# Side-chain replacements in a minibinder against an Hpt domain-containing protein

The target is an Hpt domain-containing protein from a Planctomycetales bacterium.

Target sequence: MNAKVDWDYAREAVGGSPELLQELVEIFFAEYPKLITGIQTSIESANLTDLRRFAHTLKGSLRYFGKTEAGKLSLALEEMGRDAQLEDAHQVFARLQSEVNALIPELTAFAESQTSDHDA

Starting binder sequence: SNRAFRKRRLYNILIKLIRREVELVRRPASEENEELLDVVQDLIDYVFDALDEIEEEEEEDEEAQ

Predicted starting complex, target first:
Amino acid sequence: MNAKVDWDYAREAVGGSPELLQELVEIFFAEYPKLITGIQTSIESANLTDLRRFAHTLKGSLRYFGKTEAGKLSLALEEMGRDAQLEDAHQVFARLQSEVNALIPELTAFAESQTSDHDA
Amino acid sequence: SNRAFRKRRLYNILIKLIRREVELVRRPASEENEELLDVVQDLIDYVFDALDEIEEEEEEDEEAQ
Repeated sequence: MNAKVDWDYAREAVGGSPELLQELVEIFFAEYPKLITGIQTSIESANLTDLRRFAHTLKGSLRYFGKTEAGKLSLALEEMGRDAQLEDAHQVFARLQSEVNALIPELTAFAESQTSDHDA
Repeated sequence: SNRAFRKRRLYNILIKLIRREVELVRRPASEENEELLDVVQDLIDYVFDALDEIEEEEEEDEEAQ
């Protein structure tokens, strides 16, 4: 498994638009903490509907990065909410947090490279 | 004005994603094109979720009157 963003895949998803790609990374930074918190509280309260919704949304926000472990774990949590199978949910969530955190440095470097393009 | 700025940003992204969706739908069927289309549709759903959150904020403000 690769924790790195597949930037060729991401560019293809947005049709080669660097502006759209930058905008998507920016809204990911704005939104992912709420999604992570939403998953956590849904597991703690056994709210299956909210778990399914938050995990689905996080999965969708991650998909254009390529096949990532974070995306795989988001799907697993969505399925747990769908199937009412929460026994492993805390363990899967802990891994999800770790894998999302592992993506952040590369996403940050991308965002910083876009602001540095002003020097050109 | 803060909500208006956030909505404008999200609507601009949404328009671009929908244009990309239309481009992908017009391509010949293939496993690659179907996967890209699915990814873009998930992103569109994600942007709609963010817009819905802003609408809920507006409704809460109106109900507080």

All structures, and all judgments that binding rises, falls or holds steady, are computed rather than measured.

## Trial 1

Changing binder arginine 27 to glutamine, leucine 36 to methionine and tyrosine 46 to leucine is likely a wash. Gln27 gives up a salt bridge to target Glu12, and the smaller Leu46 keeps target Ile27 and Ser61 but loses Glu31 and Thr57. Met36 newly reaches target Tyr9, perhaps compensating. The starting sequence remains the working design.

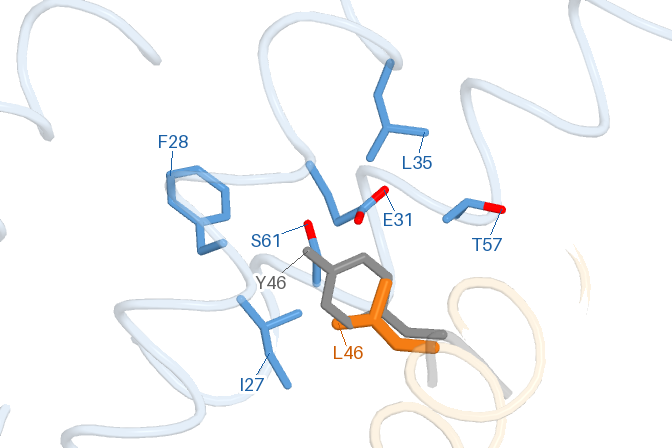
Tyrosine 46 (gray, old) to leucine (orange, new), with target residues including Ile27, Thr57 and Ser61 in blue. These views use one predicted model apiece and draw its polar contacts as dashes; the text goes by what most predictions agree on, which may be fewer bonds.

## Trial 2

After changing leucine 10 to isoleucine, arginine 20 to tyrosine and glutamate 53 to alanine, predicted binding deteriorates sharply. The binder sits differently, and these positions all lose their contacts, including Arg20's hydrogen bonds to the target backbone at Glu12 and Ala13. No single replacement can be blamed.

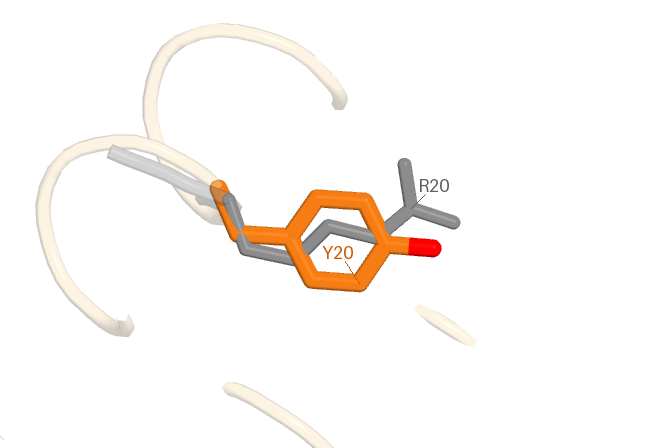
Arginine 20 to tyrosine, with the earlier binder superimposed on the new pose.

## Trial 3

If isoleucine 13 to methionine is tested, it should come out far behind the working design. Ile13 rests against target Glu23 and Ile27, whereas the variant cannot be placed reliably. A longer side chain may not fit here.

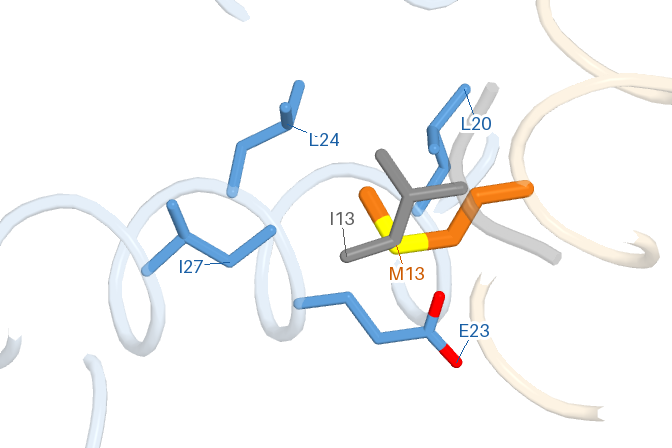
Isoleucine 13 to methionine, with target Leu20, Glu23, Leu24 and Ile27.

## Trial 4

Arginine 9 to tyrosine is likely a major setback. Arg9 only grazes target Ile27, yet the variant has no dependable binding geometry. So slight a contact does not explain the result.

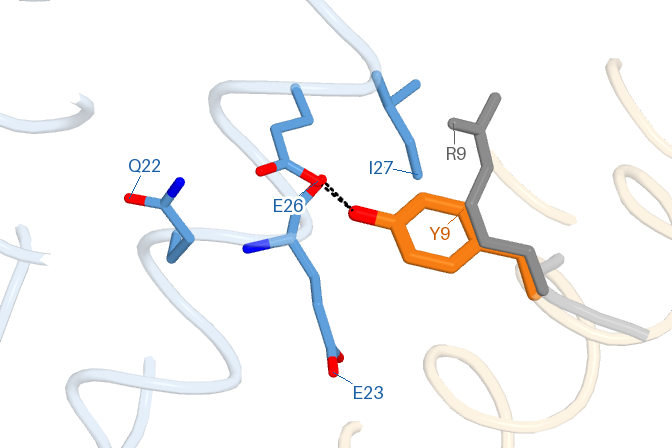
Arginine 9 to tyrosine, with target Gln22, Glu23, Glu26 and Ile27.

## Trial 5

With valine 39 changed to aspartate, modelled binding deteriorates greatly. Val39 lies against target Arg63 and Tyr64. Aspartate gains a salt bridge to target Arg63 and a hydrogen bond to Tyr9 but leaves Tyr64. These polar bonds probably cannot repay the cost of stripping water from a charge and losing nonpolar packing.

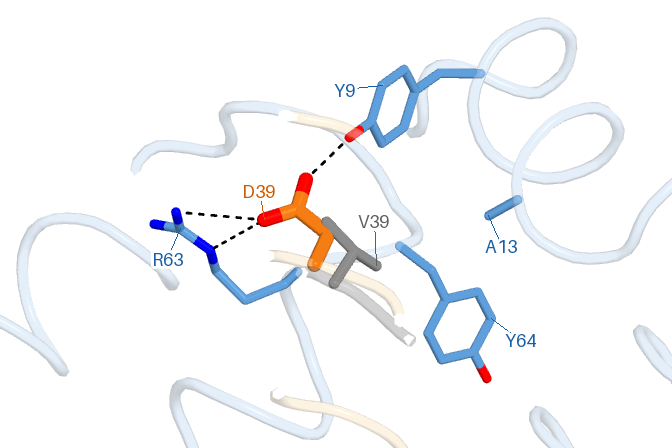
Valine 39 to aspartate, with target Tyr9, Ala13, Arg63 and Tyr64.

## Trial 6

Alanine 50 to valine should come out ahead of the working design. Alanine scarcely reaches target Glu31, while valine's extra methyl groups settle against it, plausibly filling a gap. Binder Asp42 also gains packing against target Arg63. Val50 is carried forward.

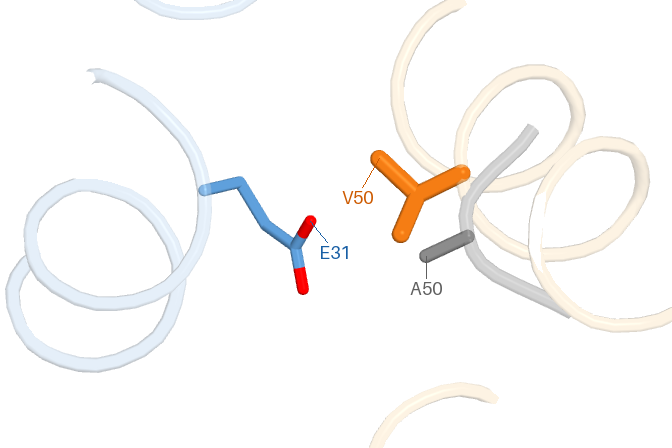
Alanine 50 to valine, with target Glu31.

## Trial 7

Changing isoleucine 13 to valine, leucine 36 to methionine and glutamate 59 to alanine is likely an improvement. Though smaller, Val13 adds target Leu20 and Leu24 to the existing Glu23 and Ile27 contacts, suggesting a closer fit. Flexible Met36 extends beyond target Glu12 to Tyr9 and Ala13, while binder position 59 stays out of contact. Credit cannot be apportioned, and all three replacements enter the working design.

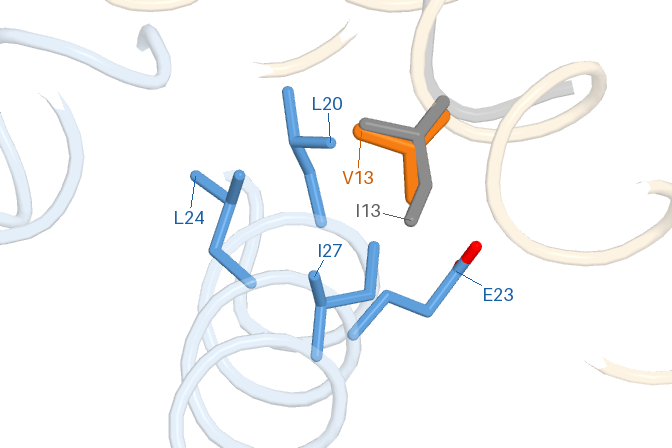
Isoleucine 13 to valine, with target Leu20, Glu23, Leu24 and Ile27.

## Trial 8

After changing serine 1 to proline, glutamate 32 to arginine and aspartate 49 to tyrosine, predicted binding deteriorates. Position 1 remains out of contact, and Arg32 gains a salt bridge to target Glu12. Tyr49 lies against target Leu35 and Thr57 but lacks aspartate's hydrogen bond to Thr57, and binder Glu53 loses its bridge to target Arg53. These polar losses may outweigh the gains.

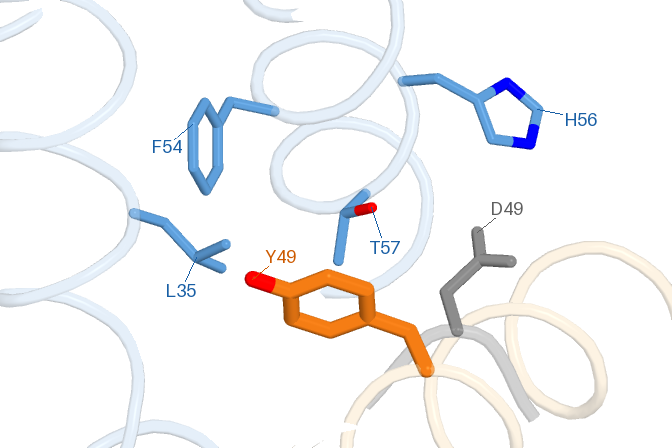
Aspartate 49 to tyrosine, with target Leu35, Phe54, His56 and Thr57.

## Trial 9

Changing arginine 9 to tyrosine, lysine 16 to arginine and tyrosine 46 to leucine is likely neutral, and the set is not retained. Binder Arg9 by now forms a salt bridge with target Glu26, which tyrosine trades for a hydrogen bond. Arg16 keeps the bridge to target Glu23 and adds Glu19, while Leu46 loses target Thr57 and Gly60. The contrast with trial 4 suggests that tolerance of tyrosine at position 9 depends on the surrounding sequence.

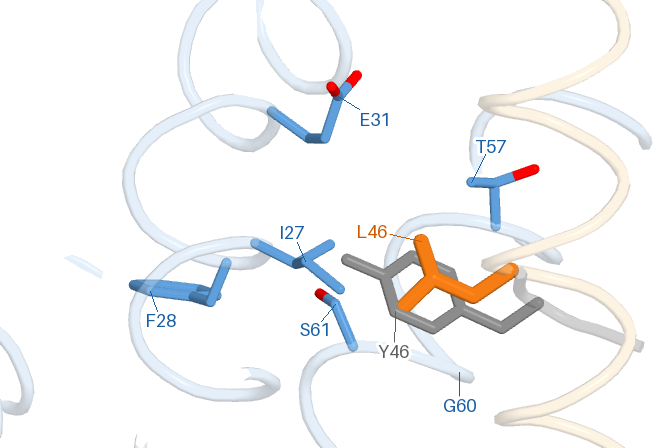
Tyrosine 46 to leucine, with target residues including Ile27, Thr57, Gly60 and Ser61.

## Trial 10

If lysine 16 to tyrosine is tested, it should fall far behind the working design. Both side chains touch target Leu20, but only lysine forms a salt bridge with target Glu23. Since arginine is tolerated in trial 9, positive charge appears to matter here.

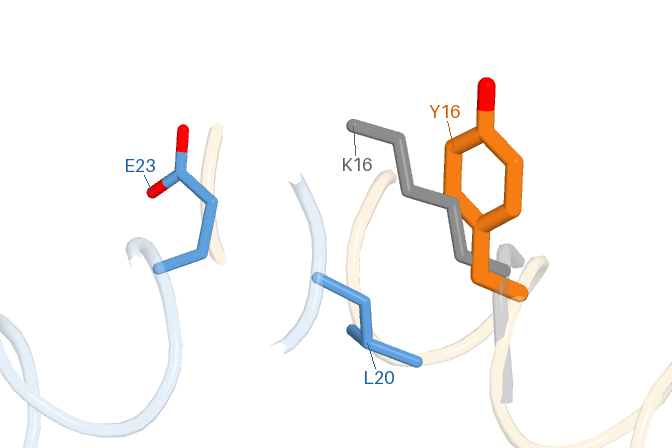
Lysine 16 to tyrosine, with target Leu20 and Glu23.

## Trial 11

Changing leucine 43 to phenylalanine, aspartate 49 to tyrosine and glutamate 53 to aspartate is likely a severe setback. Phe43 keeps target Leu24 and Tyr64 and adds Ser61, possibly crowding the site. Tyr49 hydrogen-bonds to target Arg53 instead of Thr57. Asp53 switches its salt bridge from target Arg53 to Lys34 and approaches the like-charged Glu31. Any of these could contribute.

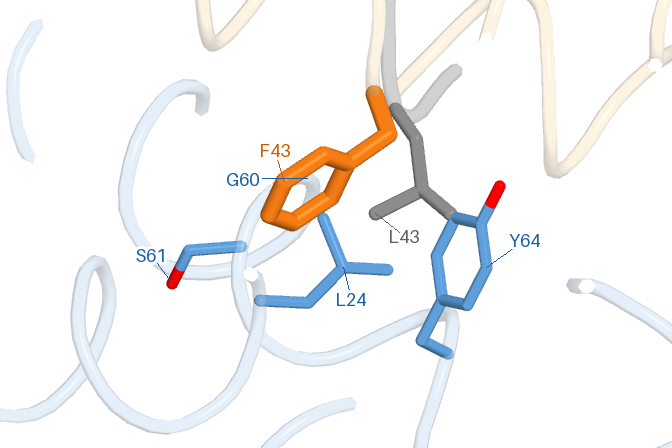
Leucine 43 to phenylalanine, with target Leu24, Gly60, Ser61 and Tyr64.

## Trial 12

After changing tyrosine 46 to lysine, glutamate 53 to tyrosine and glutamate 57 to glutamine, computed binding drops steeply. Tyr46's broad packing across target Ile27, Thr57, Gly60 and Ser61 gives way to a hydrogen bond with Ser61. Tyr53 loses the bridge to target Arg53, and Gln57 a marginal contact with target Lys34. Placing a charge where a ring lay is one plausible cause.

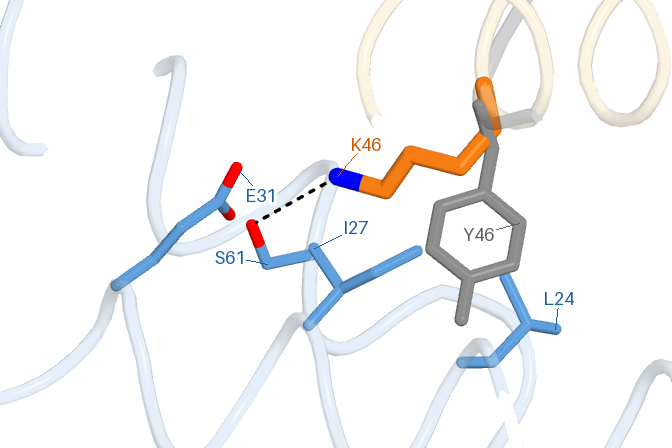
Tyrosine 46 to lysine, with the binders superimposed beside target Leu24, Ile27, Glu31 and Ser61.

## Trial 13

If leucine 10 to glutamine, aspartate 38 to proline and leucine 43 to tyrosine are tested together, they should trail the working design by a wide margin. The binder shifts, losing Leu10's contact with target Ile27, Asp38's bridge to target Arg63, and Leu43's packing against target Leu24 and Tyr64. Added polarity at nonpolar sites and a proline within a helix are both possible causes.

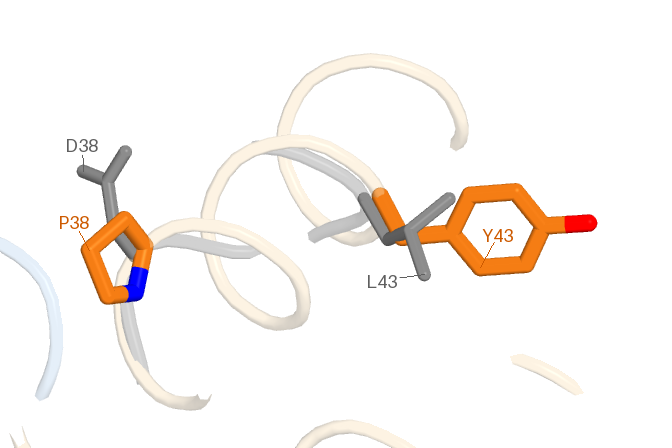
Leucine 43 to tyrosine and aspartate 38 to proline, with the earlier binder superimposed on the new pose.

## Trial 14

Glutamate 32 to arginine is likely a wash and is not kept. Neither side chain holds a lasting target contact, although neighboring binder Asn33 gains a hydrogen bond to target Glu12. This suggests that Arg32 alone does not account for trial 8.

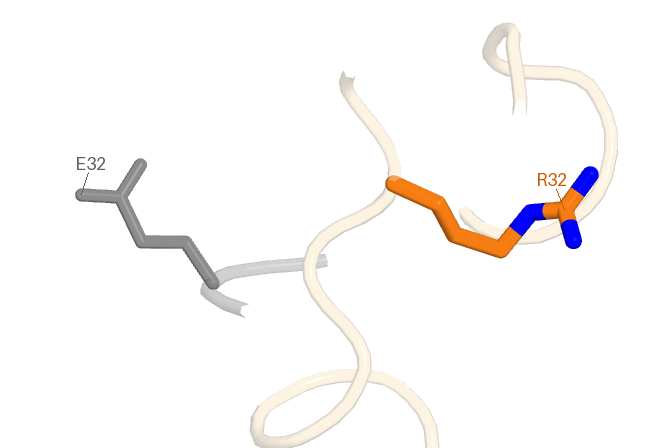
Glutamate 32 to arginine, with the binders superimposed.

## Trial 15

With valine 25 changed to isoleucine, predicted binding remains comparable. Neither residue engages the target, so the extra carbon presumably has nothing to act on. Valine stays.

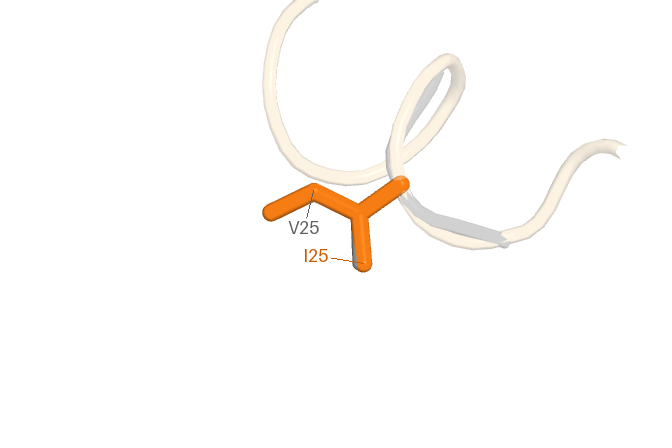
Valine 25 to isoleucine in close-up.

## Trial 16

Aspartate 45 to glutamate should come out level with the working design. Aspartate has no stable partner, whereas the longer glutamate touches and hydrogen-bonds to target His56. That bond may merely replace bonds to water, and the replacement is not adopted.

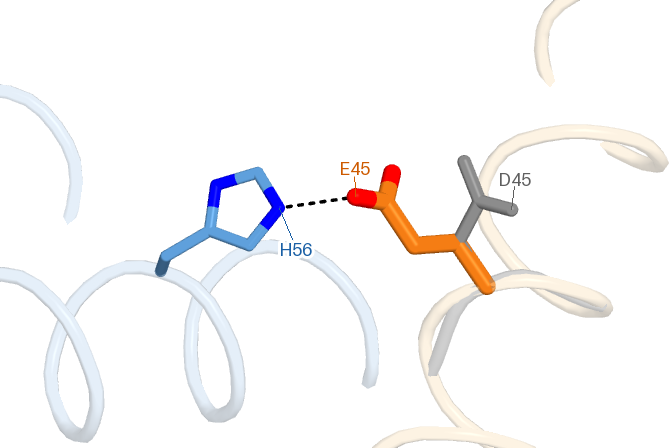
Aspartate 45 to glutamate, with target His56.

## Trial 17

Changing leucine 17 to isoleucine, aspartate 49 to asparagine and glutamate 53 to aspartate is likely to make little difference. Ile17 firms up a faint contact with target Leu20. Asn49 preserves the hydrogen bond to target Thr57 and adds Arg53, to which binder Asp53 retains a salt bridge. Conserved chemistry probably explains the tolerance, and the working design is unchanged.

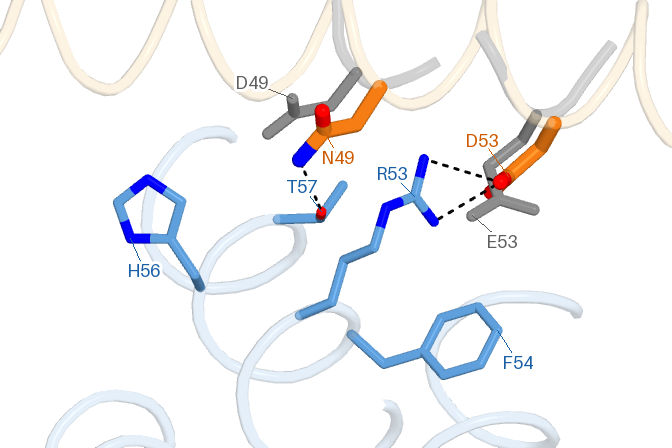
Aspartate 49 to asparagine and glutamate 53 to aspartate, with target Arg53, Phe54, His56 and Thr57.

## Trial 18

After changing lysine 16 to asparagine, glutamate 35 to glutamine and leucine 43 to valine, modelled binding weakens. Asn16 loses the salt bridge to target Glu23, echoing trial 10, and Gln35 loses the hydrogen bond to target Tyr9. Val43 still reaches target Leu24 and Tyr64, so the contacts point toward the polar losses without clearing the shorter side chain.

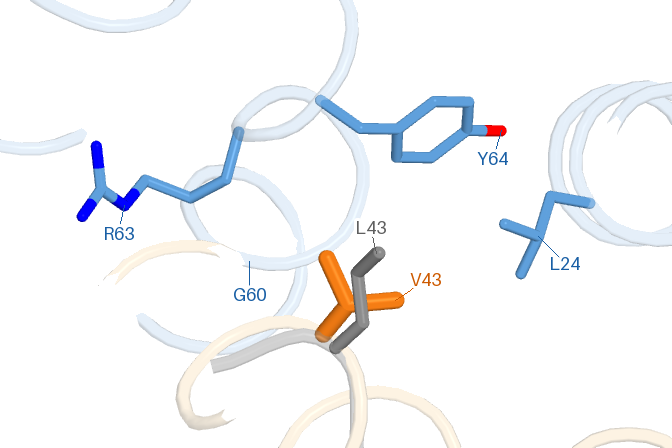
Leucine 43 to valine, with target Leu24, Gly60, Arg63 and Tyr64.

## Trial 19

If valine 50 to serine is tested, it should finish level with the working design, which keeps valine. Serine gives up the packing against target Glu31 and only brushes Thr57. The contacts do not explain this tolerance, which casts doubt on gap filling as the whole explanation for trial 6.

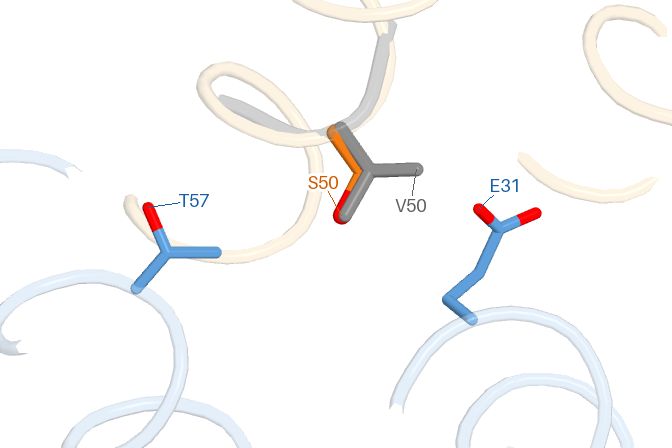
Valine 50 to serine, with target Glu31 and Thr57.

## Final design and target preferences

The best design emerges from trial 7 and carries isoleucine 13 to valine, leucine 36 to methionine, alanine 50 to valine and glutamate 59 to alanine. It is predicted to bind far better than the start, through a confidently modelled interface.

Final sequence: SNRAFRKRRLYNVLIKLIRREVELVRRPASEENEEMLDVVQDLIDYVFDVLDEIEEEEAEDEEAQ

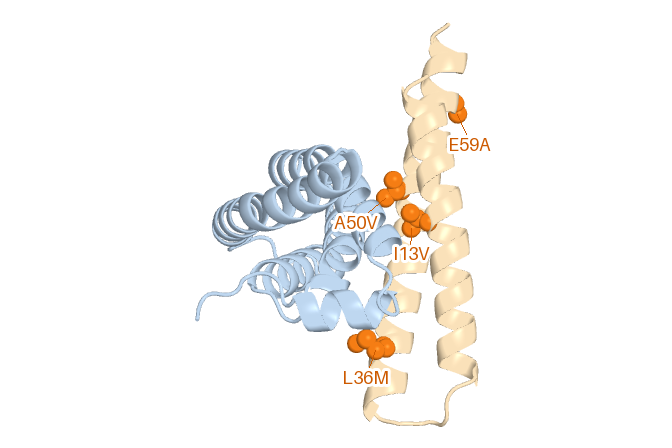
The final complex, with the target pale blue, the binder pale orange and side chains differing from the start as orange spheres.

The predictions favor a closely fitted nonpolar center spanning both binder helices. Leu10 and a compact Val13 cover the target patch of Leu20, Leu24 and Ile27. Met36, Val39 and Leu43 pack around target Tyr9, Ala13 and Tyr64. Tyr46 spans target Ile27 and Ser61, with leucine tolerated in combination, and position 50 accepts valine or serine.

Around this center, the models favor complementary polar groups: a positive residue at binder position 16 for target Glu23, Arg20 for the target backbone at Glu12 and Ala13, and hydrogen-bonding residues at 35 and 49 for target Tyr9 and Thr57. Binder Arg6 and Arg9 pair with target Glu31 and Glu26, Asp38 and Asp42 with target Arg63, and an acid at 53 with target Arg53.

The clearest replacements to avoid, each predicted to be very costly alone, are methionine at binder position 13, tyrosine at 16, aspartate at 39 and, in the starting sequence, tyrosine at 9. Aromatics at 20, 43 or 49, proline at 38 and lysine at 46 are suspect, but appear only in combinations. Extra contacts at the rim do not by themselves improve predicted binding.